Biochemist: Which surface does this nanobody cover on its target, a ubiquitin-like domain-containing protein from Clostridia?

The target sequence is: MDQDKVIITVNFIKRNISHDLEVPLDISANELCFALFELYLPSTEESFEHYYLRTERPIALLKGDSTLREFGIRNGSIINITR

The starting nanobody is: QVQLQESGGGLVQAGGSLRLSCAASGRTLSNNAMGWYRQAPGKEREFVATILSVGVANYADSVKGRFTISRDNAKNTVYLQMNSLKPEDTAVYYCAATRGSYTSYGAFSEEGYAYWGQGTQVTVSS

In silico complex, binder last:
């Protein structure tokens, strides 16, 4: 019953893009942020630290070295990228 | 220098399953994005799935819920588990990897993949 991976929805609000991703729960919020930058934001842009990951299930700001599991990320969690 | 070799393709009945493997040699690719693309006769090559070094994965809408990408960095290998196969999944499946941990095109863009295998045929009969 322990899940190692979950399906989340990522919304790039400014770009009006939405994708479902399978993510491991045992990576950090910072690792997820870097991965999202790698997937969706080609190399010519600002540092990924200027992009904020906001969740809706649970409501939180994803930042730092805590894991997605520790933040309570689960199947159906929504992450909004506002910049 | 980097070589990718696909295996596991074949003929399968609709509703069946196959597991594709892609073994990399020449360099350890544990920090690289790796993925699967497919090409049916007369069609453009299309994205199937990609997996990043940290295990974040993305799938084409047409395969979500049926296909699972995974990687075993100790074996320098990426896998594609294909369940509930449909005739429209018939194609040559190509393994691909980015040149490094960073690419100017992103891991979803075909242009970001520098290394490609020769492909393995998957045929799904009705």

Structural biologist: It covers a strand and a neighbouring helical stretch. The binder's CDR2 loop lies along target strand residues L21, E22 and V23 and reaches I27, A35 and L39, while CDR3 rests against target L39 and Y40. All the structures and binding effects we discuss are computed predictions, not experimental measurements.

Biochemist: Each trial is compared with the baseline, the best design so far. What does N58A in CDR2 do?

Structural biologist: Its predicted effect is positive, so it enters the baseline. Binder N58 packs against target L21, whereas alanine only grazes D20 and L21. Elsewhere, binder A107 gains packing on target L39. Removing a polar amide from beside a leucine may lower the cost of shedding water there.

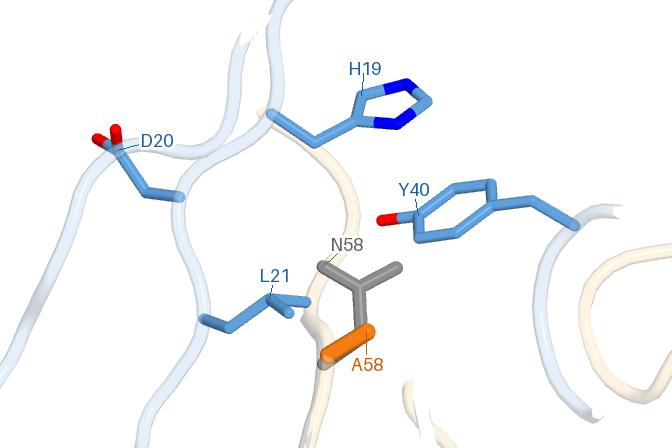
N58A is shown with the old side chain gray, the new one orange, and target H19, D20, L21 and Y40 blue. In every panel, a dashed line is a polar contact in that particular model; a bond that most other predictions lack is treated as absent in the text.

Biochemist: What about S101R with F108V, both in CDR3?

Structural biologist: The pair comes out ahead in the prediction and is carried forward. Serine hardly reaches target E38, but arginine forms a salt bridge with it and lies against target F34, as binder Y102 now does too. At 108, phenylalanine packs on target H19 and Y40, while valine packs on L39 and Y40 and makes a backbone hydrogen bond with L39. Either swap could be responsible.

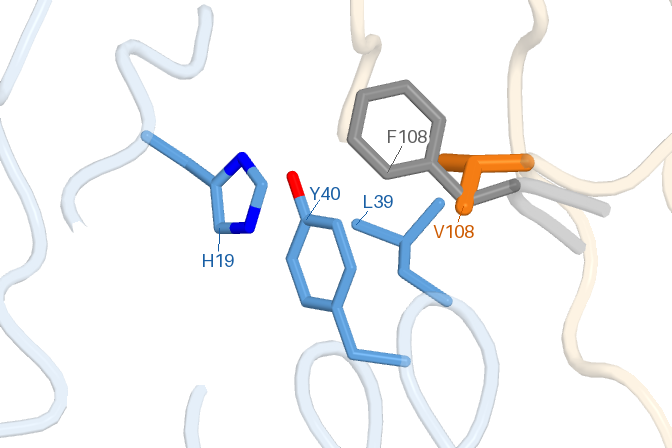
F108V is shown beside target H19, L39 and Y40.

Biochemist: And A58Y in CDR2 with V108I in CDR3?

Structural biologist: They score about level with the baseline, which stays. Where alanine makes little contact, tyrosine packs on target H19 and L21 and hydrogen-bonds to H19. Isoleucine keeps valine's contacts and adds H19. Binder S53 also gains hydrogen bonding to target E38, but binder R101 and Y102 both leave target F34, so gains and losses may cancel.

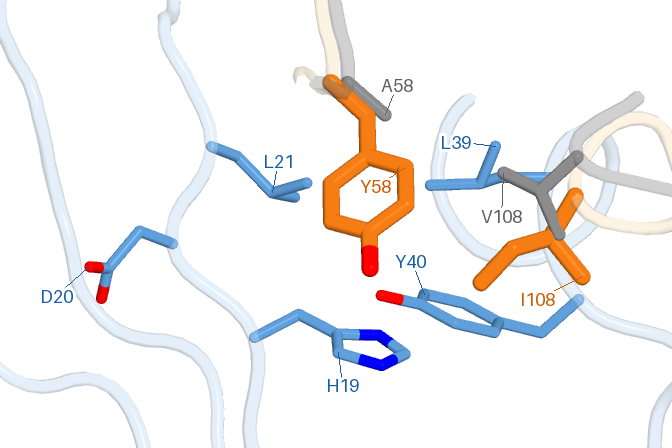
A58Y and V108I appear with target H19, D20, L21, L39 and Y40.

Biochemist: How does the CDR2 swap A57T fare?

Structural biologist: It scores far below the baseline. Threonine retains alanine's backbone hydrogen bond with target E22 and adds a further bond to it. However, binder Y59 loses its hydrogen bond and packing with E22, and binder R101 comes off target F34. The larger polar side chain may interfere with how its neighbours meet the strand.

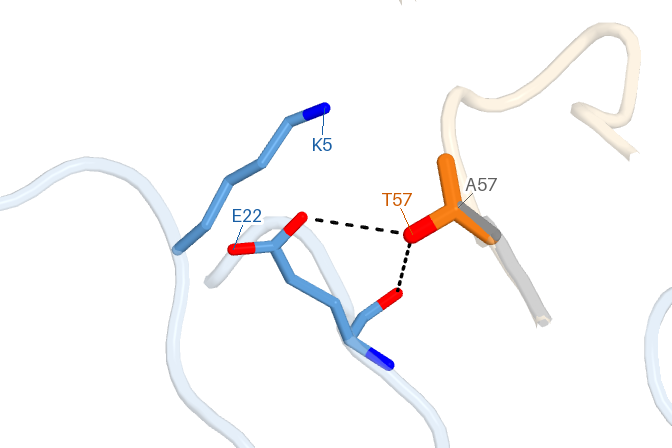
A57T is drawn next to target K5 and E22.

Biochemist: What happens with V56L in CDR2 and V108Y in CDR3?

Structural biologist: The predicted effect is roughly neutral, and neither is kept. Valine at 56 touches target V23 and A35, while leucine touches L21 and V23, still a hydrophobic setting. Tyrosine at 108 preserves the contacts with target L39 and Y40 and reaches H19. Binder R101 and Y102 lose target F34, with Y102 meeting F37 instead.

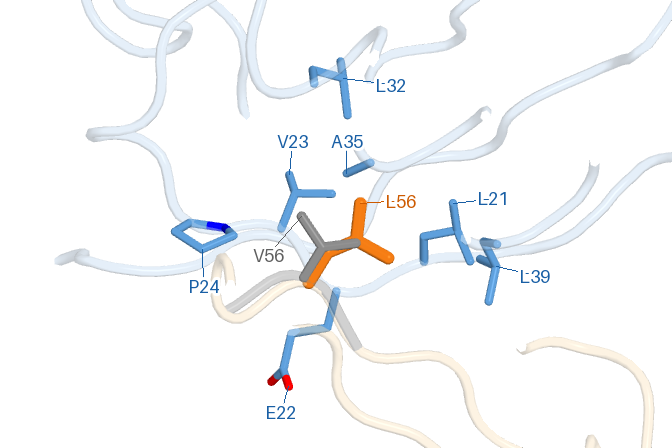
V56L is shown among target L21, V23, L32, A35 and L39.

Biochemist: What about I51T and G55A together in CDR2?

Structural biologist: This variant underperforms in silico. Binder I51 only brushes target K5, and threonine has no stable contact. Binder G55 makes a backbone hydrogen bond to K5, which alanine replaces with glancing contacts around target Q3, K5, E22 and P24. The loop may need glycine's backbone freedom or isoleucine's support, but this trial cannot separate them.

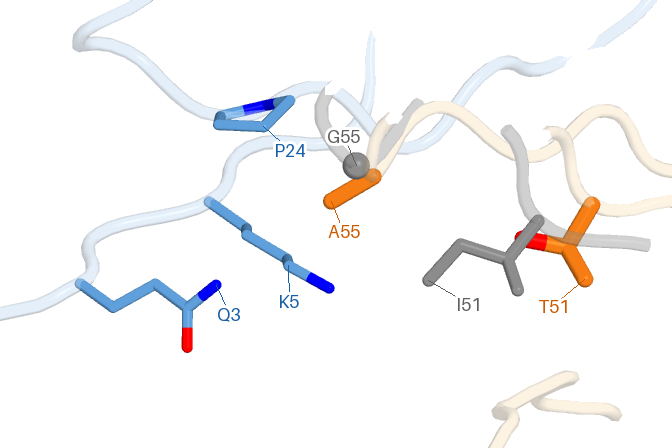
I51T and G55A appear with target Q3, K5 and P24.

Biochemist: And the adjacent CDR3 swaps G106P and A107P?

Structural biologist: They roughly tie with the baseline, so it stands. Proline at 106 packs on target P42, where glycine only skims the surface. Proline at 107 packs on target E38 and L39 but lacks alanine's backbone hydrogen bonds to them, perhaps partly because it has no amide hydrogen. Binder R101 loses its salt bridge and packing, and V108 its backbone bond. New packing and loop rigidity might compensate.

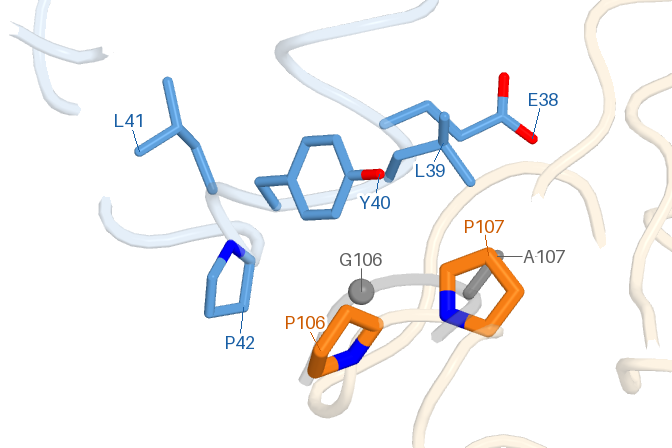
G106P and A107P are drawn along target E38, L39, Y40, L41 and P42.

Biochemist: What does G106I with V108I do in that loop?

Structural biologist: The prediction is essentially unchanged, and the baseline remains. Unlike glycine, isoleucine at 106 lies along the target from L39 to P42. At 108, only packing on target Y40 survives. Binder A107 gains packing on target E38 but loses its backbone bond to L39, and binder R101 releases F34 and E38. Filling one spot seems to loosen others.

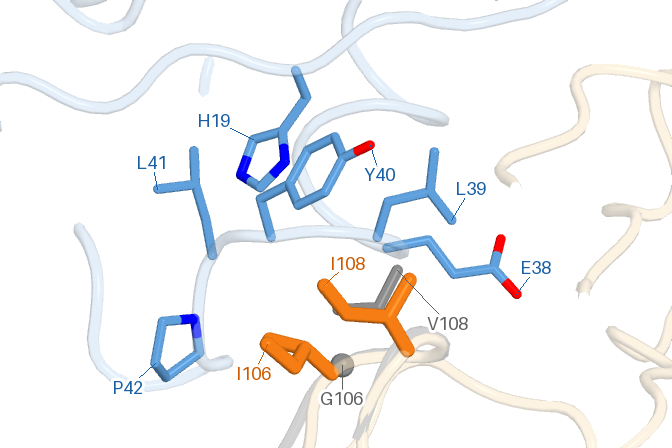
G106I and V108I are shown with target H19, E38, L39, Y40, L41 and P42.

Biochemist: And V108I by itself?

Structural biologist: It performs on a par with the baseline in silico, so valine stays. Both residues pack on target L39 and Y40 and make the backbone bond with L39. These similar, branched hydrophobic side chains appear interchangeable here.

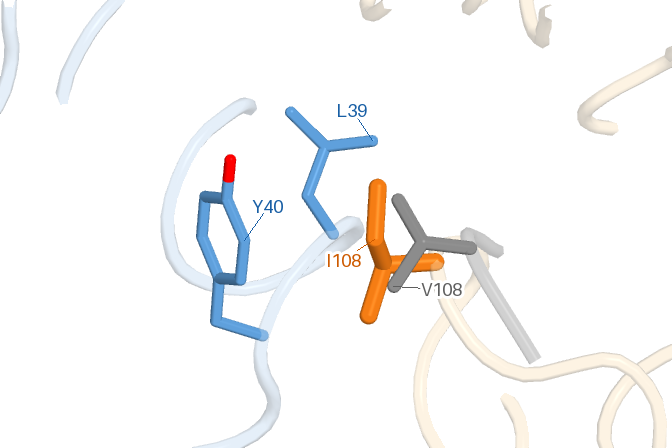
V108I appears beside target L39 and Y40.

Biochemist: How about A58I in CDR2 with G106H in CDR3?

Structural biologist: The combination is predicted to destabilize the complex. Both positions go from faint contact to packing: isoleucine on target L21, and histidine on L39 and Y40, with a hydrogen bond to the L39 backbone. Meanwhile, binder V108 loses its hold on L39 and Y40. Histidine may compete for that site, though the swap at 58 could also contribute.

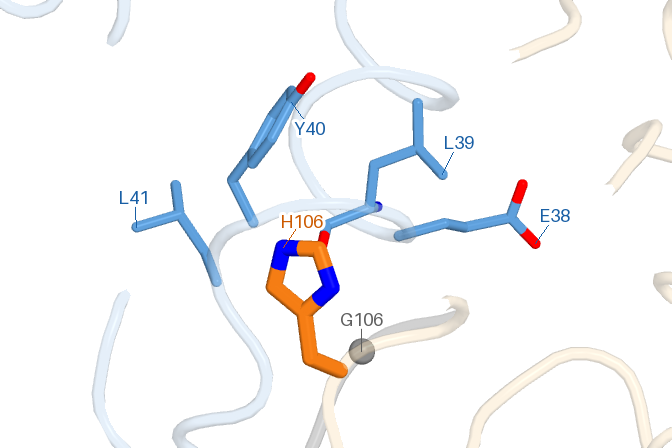
G106H is drawn with target E38, L39, Y40 and L41.

Biochemist: What is the result for A57Y in CDR2?

Structural biologist: It comes out far behind in the prediction. Alanine pairs its backbone with target E22, but the tyrosine variant cannot be placed reliably on the target, so its contacts are unknown. Plausibly, a large ring does not fit where the two backbones approach so closely.

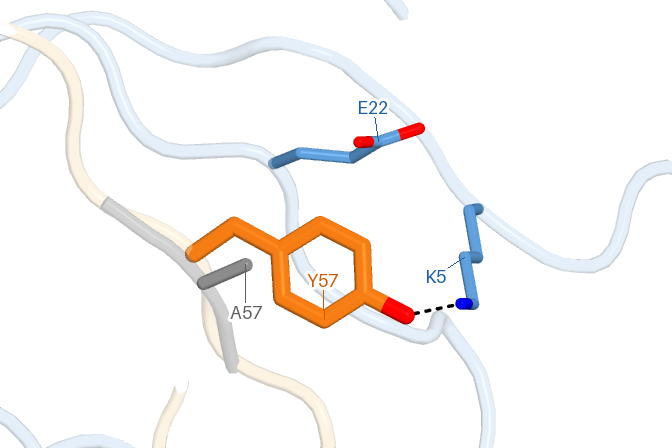
The A57Y site is shown with target K5 and E22.

Biochemist: And V56I in CDR2 combined with G106Y in CDR3?

Structural biologist: The predicted effect is strongly negative. Isoleucine keeps valine's contact with target V23 and trades A35 for L21, I27 and L32. Tyrosine, like glycine, hardly engages the target. Binder Y59 loses packing on target E22, R101 its salt bridge to E38, and V108 its backbone bond to L39. Extra bulk may shift both loops, but neither swap can be blamed alone.

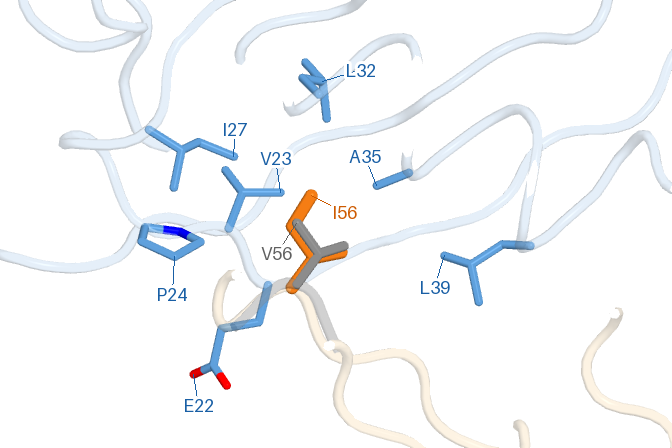
V56I appears among target V23, I27, L32, A35 and L39.

Biochemist: What about L52T in CDR2 with G106P in CDR3?

Structural biologist: This pair outperforms the baseline in silico and replaces it. Threonine covers the same helical target residues as leucine, A35, E38 and L39, with less bulk. Proline turns glycine's light touch into packing on target Y40 and L41. Binder T103 gains hydrogen bonds with target S43, and binder V56 reaches L21. Salt bridges from binder K64 to target D20 and from R101 to E38 disappear. A closer fit may outweigh those losses, although the credit cannot be divided between the swaps.

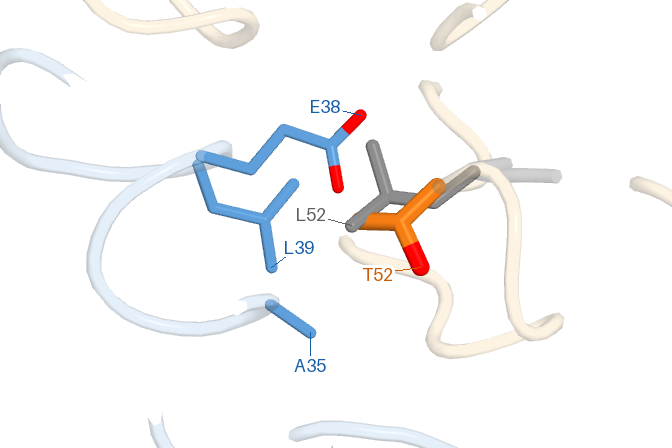
L52T is shown against target A35, E38 and L39.

Biochemist: From that baseline, what does G55F in CDR2 do?

Structural biologist: It scores below the baseline. Glycine now only grazes target K5, E22 and P24, whereas phenylalanine packs on P24. The contacts do not explain the decline. Since the alanine-containing variant also falls behind, the loop may adopt a shape that suits glycine best.

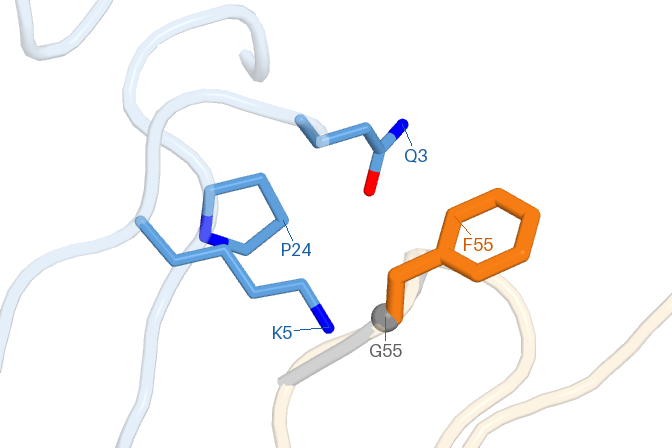
G55F is drawn near target Q3, K5 and P24.

Biochemist: And V56K, one position along?

Structural biologist: It is predicted to destabilize the complex severely. Valine nestles against target L21, V23 and A35, while the lysine variant has no dependable modelled arrangement. Burying a long, charged side chain in that nonpolar patch would probably be costly.

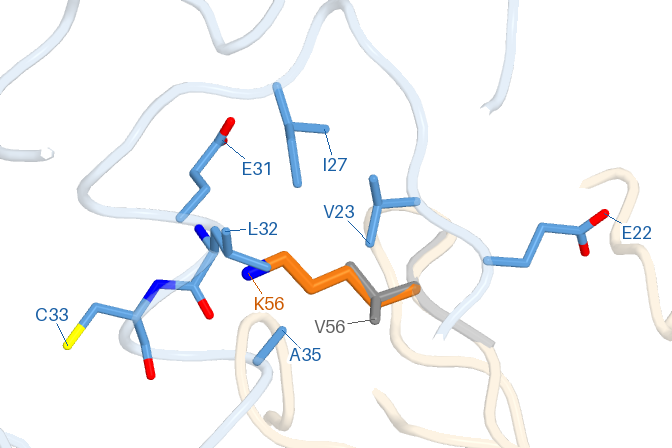
V56K, laid onto the earlier design's pose, appears with target V23, I27, E31, L32 and A35.

Biochemist: How does A57N compare, in the same loop?

Structural biologist: It comes out behind the baseline in the prediction. Asparagine keeps the backbone pairing with target E22 and adds a hydrogen bond to it, and binder G55 gains a backbone bond to target K5. Those gains do not account for the result. Taken with threonine and tyrosine, it suggests that this position has little room beyond alanine's methyl group.

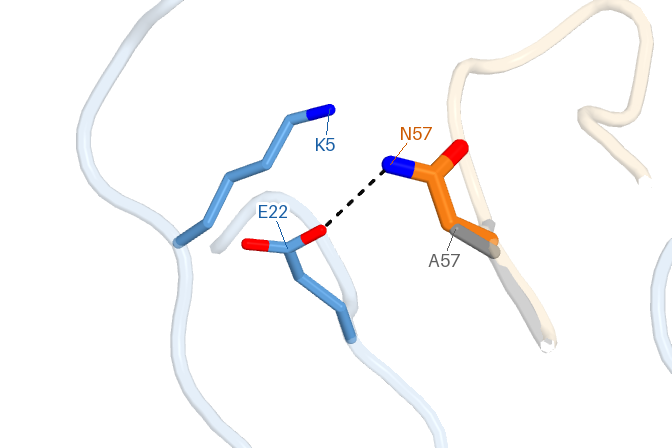
A57N is shown beside target K5 and E22.

Biochemist: What about V56W in CDR2?

Structural biologist: It underperforms by a wide margin in silico. The model gives no trustworthy placement to compare with valine's packing on target L21, V23 and A35. Tryptophan is hydrophobic, but probably too large for this space between strand and helix.

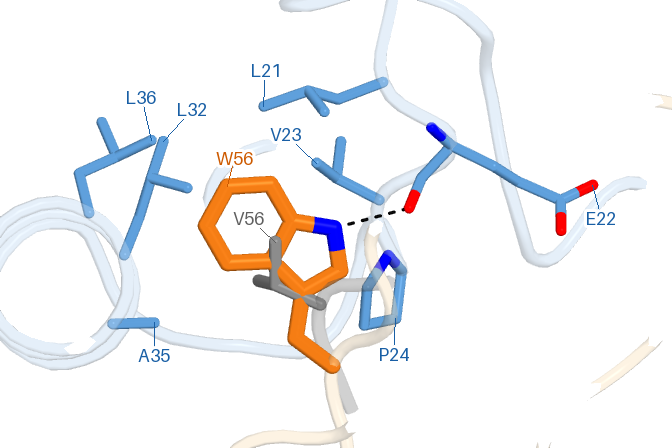
The V56W site is drawn with target L21, V23, L32, A35 and L36.

Biochemist: Which design is best overall?

Structural biologist: The one carrying L52T, N58A, S101R, G106P and F108V. It scores far above the start, and its interface is predicted with confidence.

Its sequence is: QVQLQESGGGLVQAGGSLRLSCAASGRTLSNNAMGWYRQAPGKEREFVATITSVGVAAYADSVKGRFTISRDNAKNTVYLQMNSLKPEDTAVYYCAATRGRYTSYPAVSEEGYAYWGQGTQVTVSS

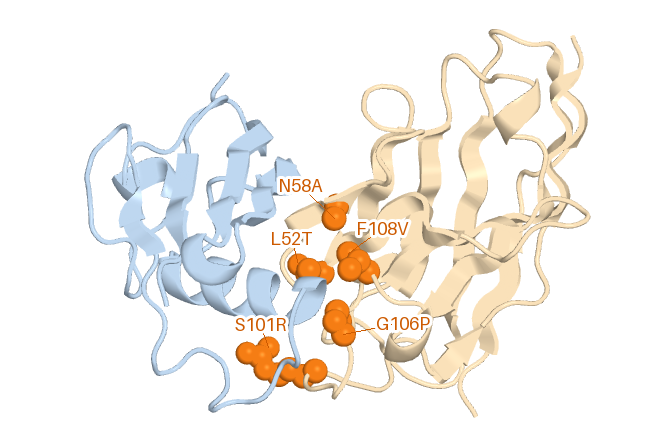
The whole final complex shows the target in pale blue and the binder in pale orange, with side chains that differ from the start as orange spheres.

Biochemist: So what does this target want from a binder?

Structural biologist: Along the target strand, the predictions favor a compact CDR2: glycine at 55, a modest aliphatic side chain at 56 against target L21, V23 and A35, and alanine at 57, pairing its backbone with target E22. Binder Y59 also hydrogen-bonds to E22. Alanine is preferred to asparagine at 58, though tyrosine seems tolerated.

Over the helix and following loop, they favor binder T52 on target A35, E38 and L39, R101 and Y102 on target F34, T103 bonded to target S43, and P106 on target Y40 and L41. The swaps at 52, 101 and 106 are supported only in combinations. Binder A107 and V108 hold the helix end through backbone hydrogen bonds, with valine or isoleucine serving about equally at 108.

The predictions argue against enlarging 55 or 57, or putting lysine or tryptophan at 56. Large rings at 106 are suspect too, though seen only alongside other swaps. Added contacts alone are a poor guide, and the favored design does without the salt bridge to target E38 while preserving backbone pairing and close hydrophobic packing.